A nanobody against a winged helix-turn-helix protein

The target is a winged helix-turn-helix domain-containing protein from Bacteroidota: MREFIARVRVIFRRNEEKARYSSPQSAQIIIAGLEIDVDKRKVMLRGERIELSPREFELIVLLASNPCRSYSRKQLLSLVWGYDFEGYEHTVNTRINRLRGKIETDVSSPTFILTTWGIGYRFNEEL

The starting binder is a nanobody of 119 residues: QVQLVESGGGLVQPGGSLRLSCAASGSGFLRYREGWYRQAPGEQRESVASMGLSGSTNYADSVKGRFTISRDNAKNTVALQMNSLKPEDTAVYYCHALVIRGGDLPDYWGQGTQVTVSS

A model of the two together, with the target as the first chain:
Amino acid sequence: MREFIARVRVIFRRNEEKARYSSPQSAQIIIAGLEIDVDKRKVMLRGERIELSPREFELIVLLASNPCRSYSRKQLLSLVWGYDFEGYEHTVNTRINRLRGKIETDVSSPTFILTTWGIGYRFNEEL
Amino acid sequence: QVQLVESGGGLVQPGGSLRLSCAASGSGFLRYREGWYRQAPGEQRESVASMGLSGSTNYADSVKGRFTISRDNAKNTVALQMNSLKPEDTAVYYCHALVIRGGDLPDYWGQGTQVTVSS
């Protein structure tokens, strides 16, 4: 039995503003050299800034927040695009490929975003 | 938990405008996708507009060019500006939020606000 549970670290912290005013919170996801600052829409990979489109950013936040979960293409359309789009599942493949091109060292052997064959995509829970 | 409160519905003539607003309360969660659904009498609830955490937008084809979704992160509000309203826009409009909390993806709904477009 695997004791190992996915290690997604989402950290909320206060900004440097004075305590008597409400402060925005910052959510960060930190996994295996990938650092995602959600409020700043900033992604760092091994110390280098990665520029993602809005959909690519929303995709990686969703996947990295729930690494134990595989998402079907239909689920990703609904969650990321906000609609159940008939016949548009191929759009998901295209966006995953673009995202892999930006974060994977070797797109033919991905380590962050894995395919769950017959189902869809997931974030690697073993990082 | 997360609570959503809508405002701005009402009665308007065809061609008129309304602005709906939805205030979200609570902390310790990340609002992943927020938006508006509507349900007309005898119809299924349908998505109208939504916005992701990076500002990506989606609109139903029937409202494109007439409705605009916007967000004020400082006030935790999302708004729907509805212009050039038609009788077929008559429905109860619901605020919806999909959130990330501790690796879970719960969603929340407001109680709904009536929009009526009639001469």

The site centres on a target helix bearing R55 and E58, followed by nonpolar V61 and L62. Target V38 and R41 flank it, as does a helical stretch bearing L79, V80 and W81. The binder's CDR1 and CDR2 loops meet around target E58, while CDR3 reaches target S65 and Y71.

All structures and binding effects here are computed rather than observed. Numbering is sequential along each chain, and residues are the binder's unless marked as the target's.

Round 1. L105D replaces a CDR3 leucine that rests against target L62 and Y71. The L105D form is predicted to grip the target far less tightly. The aspartate forms a salt bridge with target R69, which probably cannot repay the lost nonpolar contact. The starting design remains the running best.

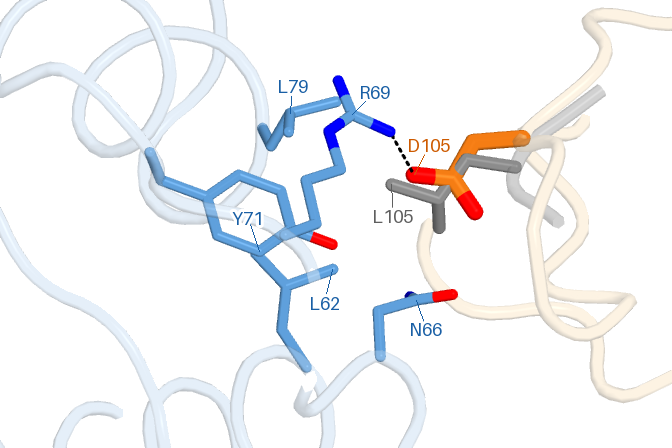
L105D near target L62, R69 and Y71, with the old side chain gray, the new one orange and target residues blue. The close-ups each come from a single predicted structure, whose polar contacts are dashed; only those that persist from model to model count as bonds in the text.

Round 2. Y32W and L53Y enlarge two central residues: Y32 in CDR1 lies along target E58, V61 and L62, and L53 in CDR2 meets target V38, F57 and E58. The pair greatly impairs predicted binding. The pose shifts, W32 loses target L62, and Y53 trades target F57 for R41. The larger rings may not fit, though neither is tested alone.

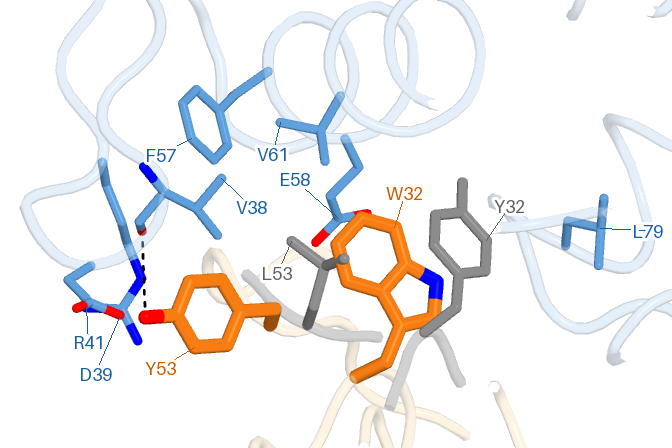
Y32W and L53Y with target V38, R41, F57, E58 and V61.

Round 3. L53V shortens the leucine that meets target V38, F57 and E58. With L53V, the binder appears in the model to bind more tightly, and it becomes the running best. Valine touches only target E58, while framework Y37 and S47 reach target Y83 and D84. A smaller side chain may let the whole binder settle better.

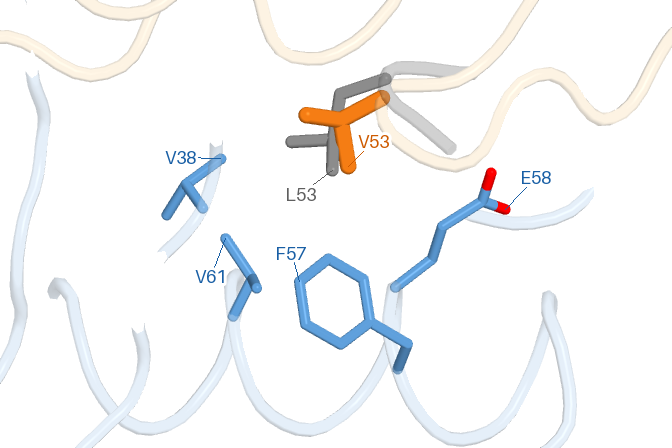
L53V with target V38, F57, E58 and V61.

Round 4. Y32R removes the ring lying along target E58, V61 and L62, and D104H removes a CDR3 salt bridge to target R69. Given both, the model expects greatly diminished binding. No reliable pose emerges, so contacts cannot show which loss matters more.

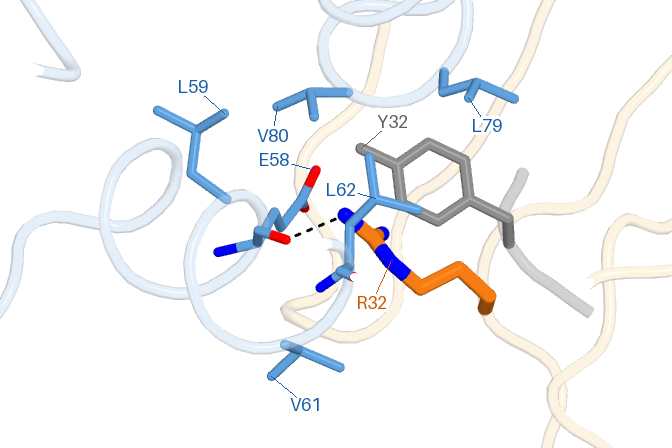
Y32R with target E58, V61, L62 and V80.

Round 5. L30I alters a CDR1 contact with target F12 and V38, and L105I a CDR3 contact with target L62 and L79. This form is predicted to grip more tightly, and both substitutions are carried forward. I30 adds target A27, while I105 keeps only target L62. Different branching plausibly improves the nonpolar fit at one or both positions.

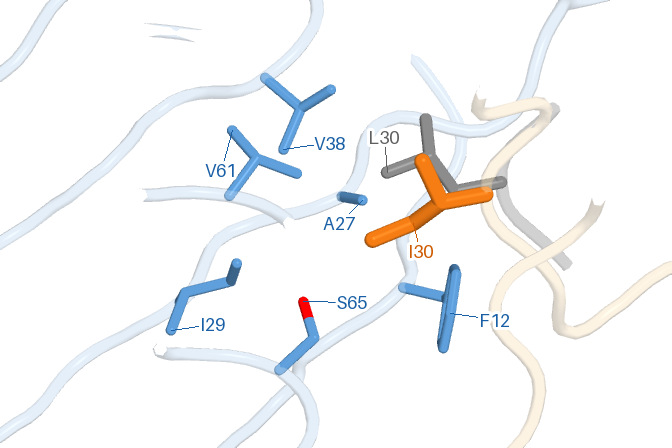
L30I with target F12, A27 and V38.

Round 6. R33W replaces a CDR1 arginine that pairs with target E58 and hydrogen-bonds to the backbone of target L79 and V80. G52A adds a methyl group where CDR2 grazes target E58. Together they severely impair computed binding. A52 rests on target E58, but W33 finds no steady partner, the pose shifts, and S54 and S56 lose hydrogen bonds. The bulky indole is a plausible cause.

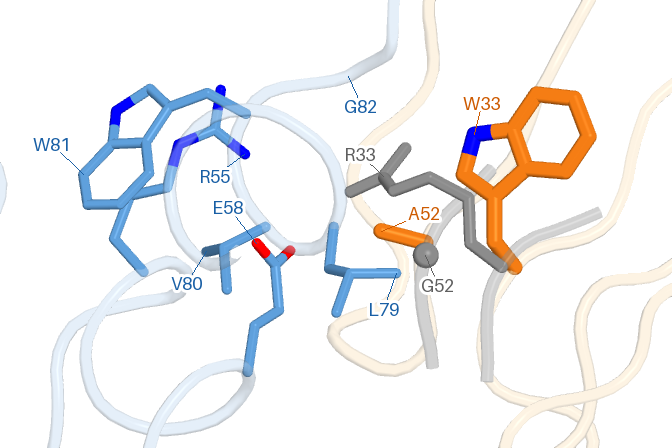
R33W and G52A with target R55, E58, L79 and V80.

Round 7. G28W replaces a CDR1 glycine whose backbone bonds to target Q25, and I100W a CDR3 residue lying against target V61, L62 and S65. With both, the modelled binder holds far less tightly. W28 only brushes target F12, W100 meets target V10 and S65, and I30 and Y32 change partners. The added bulk seems to displace CDR1.

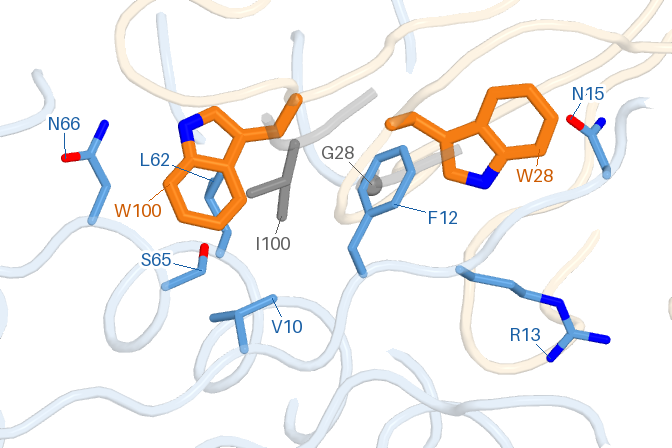
G28W and I100W with target V10, F12, L62 and S65.

Round 8. S54N changes a CDR2 serine that touches target P54 and hydrogen-bonds to target R41 and E58. H96W changes a CDR3 contact with target Y83. Given the pair, expected binding is much diminished. N54 touches more of the target but lacks the side-chain bond to target E58, and W96 has no lasting contact. Either loss could contribute.

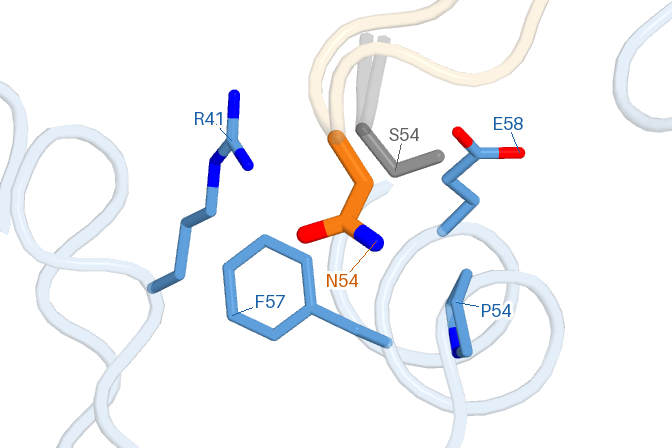
S54N with target R41, P54, F57 and E58.

Round 9. S54L alone replaces that serine beside target R41, P54 and E58. The S54L form is predicted to grip far less tightly. Like asparagine, leucine reaches target F57 but gives up the backbone bond to target R41 and the side-chain bond to target E58. This turn probably has little room for a larger residue.

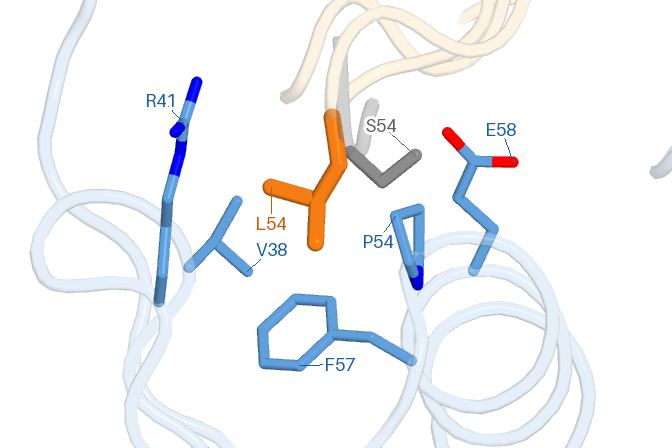
S54L with target R41, P54, F57 and E58.

Round 10. V53L restores leucine where valine now lies against target F57 and E58. The reversal impairs predicted binding. Leucine gains target V38 and a backbone bond to target R41, but neighbouring S54 loses its side-chain bond to target E58. The extra reach may come at the expense of the loop's seating.

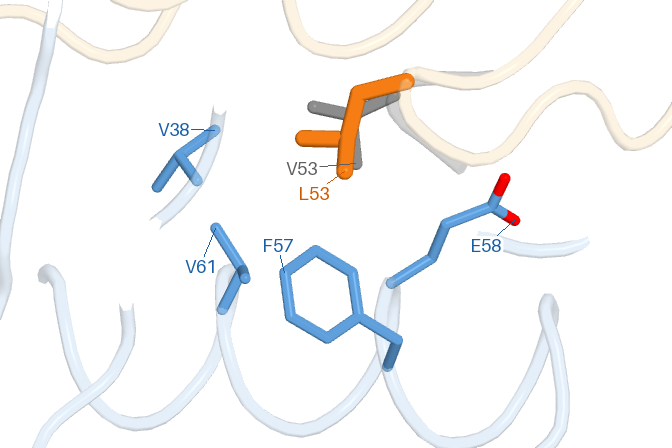
V53L with target V38, F57, E58 and V61.

Round 11. R33V removes the arginine that bonds to target E58, L79 and V80 while sitting near the like charge of target R55. With R33V, the binder is expected to bind less tightly. Valine merely grazes target L79 and Y83, and N58 loses its bonds to target R55 and W81. Any relief from repulsion seems outweighed by lost polar contacts.

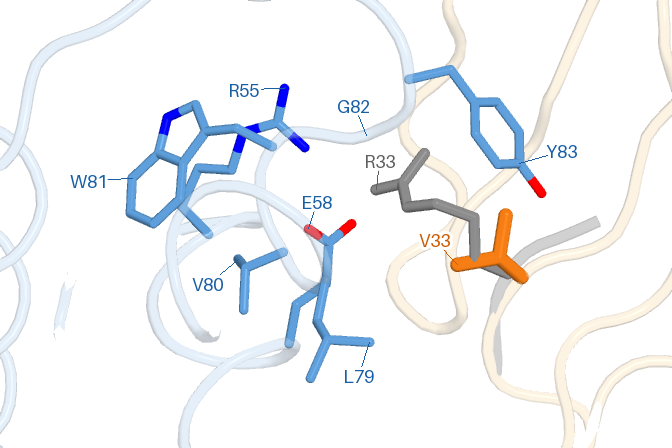
R33V with target R55, E58, L79, V80 and Y83.

Round 12. G52A enlarges the glycine that grazes target E58, while S54G removes the side chain touching target P54 and E58. Given both, the model expects improved binding, and this design becomes the running best. A52 rests on target E58, the backbones of G54 and G55 bond to it, and V53 gains target R41 and V61. A closer fit of CDR2 may explain the gain, which comes although R33 loses its salt bridge. Neither substitution can be credited alone.

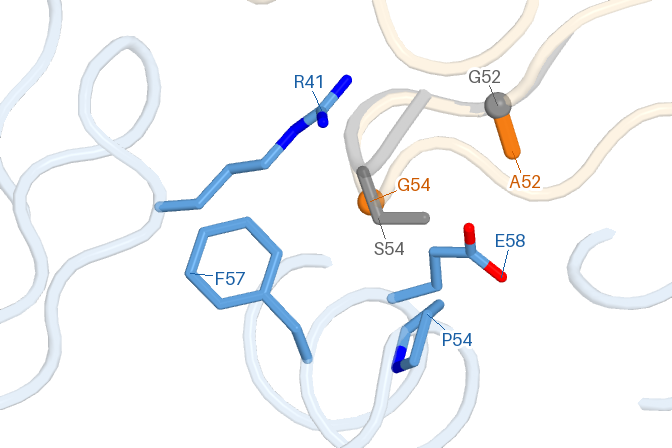
G52A and S54G with target R41, P54, F57 and E58.

Round 13. Y32E puts an acid in place of the ring covering target E58, V61, L62 and V80. G54K puts a long, basic residue where the backbone bonds to target E58. This form is predicted to grip far less tightly. Its pose is too uncertain to interpret, though burying a charge at 32 and crowding 54 are both plausible costs.

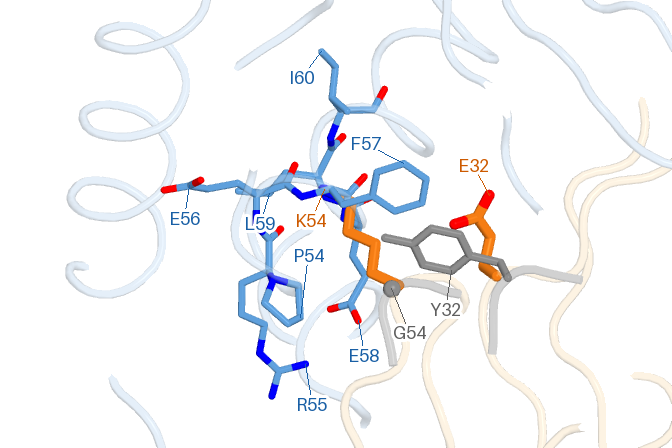
Y32E and G54K, laid onto the earlier design's pose, with target P54, R55, F57 and E58.

Round 14. V53L and G54S restore two starting residues, where valine contacts target R41, F57, E58 and V61 and glycine bonds to target E58. The pair impairs modelled binding. L53 reaches target V38 and S54 bonds to target R41 and E58, but G55 loses its backbone bond. The result suggests again that this turn suits compact residues.

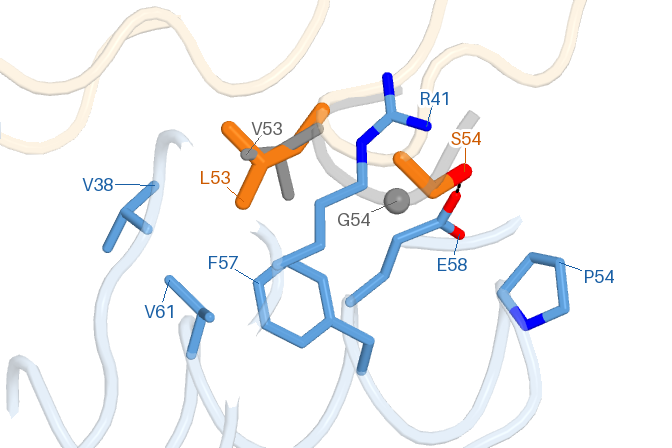
V53L and G54S with target V38, R41, F57, E58 and V61.

Round 15. G55Y adds a ring to a CDR2 position whose backbone bonds to target E58. With G55Y, the binder is predicted to bind about as tightly, and the running best is unchanged. Tyrosine lies against target R41 and hydrogen-bonds to it, while V53 loses its own bond there. Gains and losses apparently cancel.

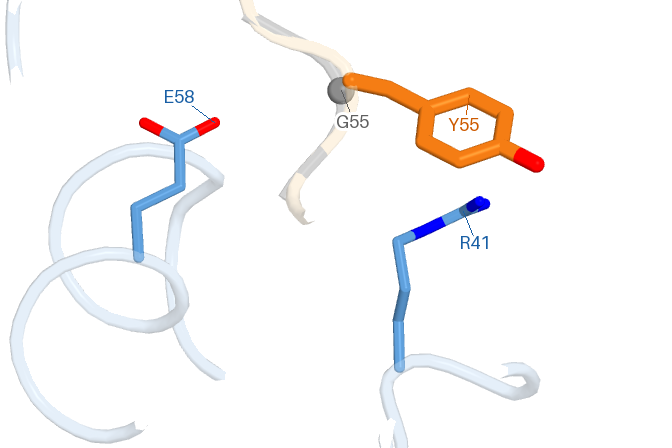
G55Y with target R41 and E58.

Round 16. G55I replaces the same glycine at target E58, and S56K replaces a CDR2 serine that hydrogen-bonds to both target R55 and E58. Given these substitutions, expected binding is greatly diminished. I55 touches target R41 and K56 touches target R55, but neither forms a hydrogen bond. Since position 55 tolerates tyrosine, lysine beside a positive charge is the likelier cause.

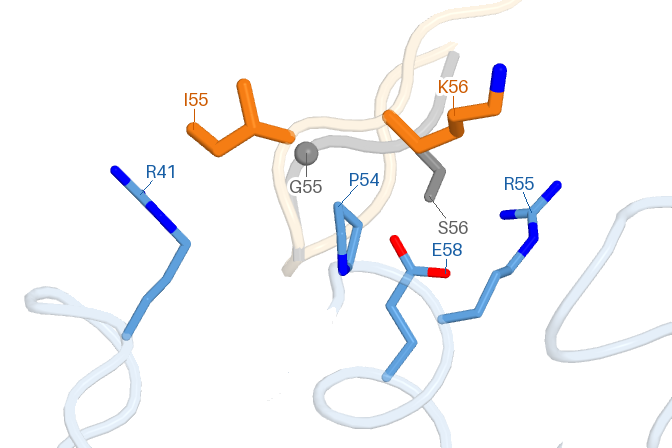
G55I and S56K with target R41, R55 and E58.

Round 17. S56F removes the hydroxyl linking target R55 and E58, and I105N makes polar a residue now lying against target Y71 and L79. This form is predicted to grip far less tightly. F56 meets target P54 and R55 without the side-chain bonds, while N105 leaves target Y71 and bonds to target R69. Each position probably loses the chemistry that suits it.

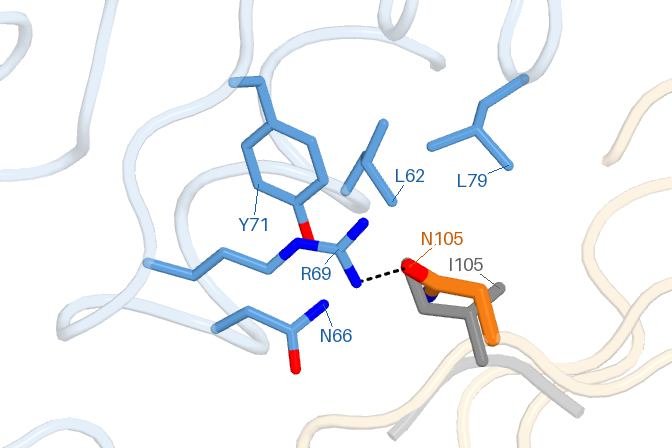
I105N with target R69, Y71 and L79.

The best design overall comes from round 12 and carries L30I, G52A, L53V, S54G and L105I. It is predicted to bind far better than the starting design, with a confidently modelled interface.

Its sequence is: QVQLVESGGGLVQPGGSLRLSCAASGSGFIRYREGWYRQAPGEQRESVASMAVGGSTNYADSVKGRFTISRDNAKNTVALQMNSLKPEDTAVYYCHALVIRGGDIPDYWGQGTQVTVSS

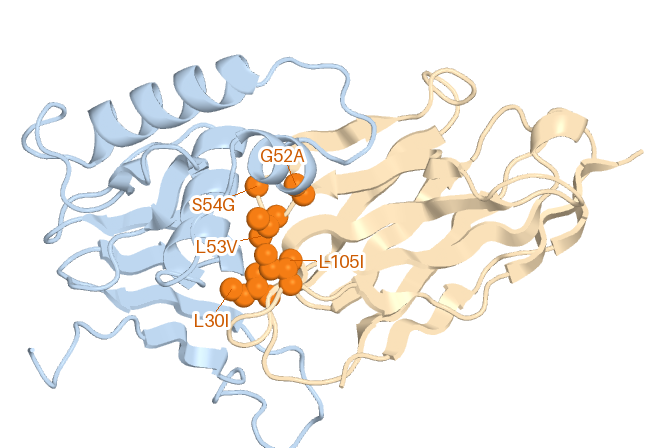
The final complex, with the target pale blue, the binder pale orange and side chains that differ from the start as orange spheres.

The predictions favor a compact CDR2 wrapped around target E58. Valine is preferred to leucine at 53, alanine at 52 works together with glycine at 54, and serine at 56 links target R55 and E58. Position 55 accepts tyrosine without benefit. In CDR1, the favored design keeps tyrosine at 32 across the central helix and arginine at 33 reaching the backbone of target V80. Isoleucines at 30, 100 and 105 cover the nonpolar flanks. The evidence for 30, 32, 52, 56 and 100 comes only from paired substitutions.

The predictions argue against side chains larger than serine at 54, shortening R33 to valine, and trading nonpolar contact at 105 for a polar bond to target R69. Pairs that introduce tryptophan, put a charge at 32 or replace S56 also fare badly. At this site, a close fit that preserves hydrogen bonds is expected to serve better than added bulk.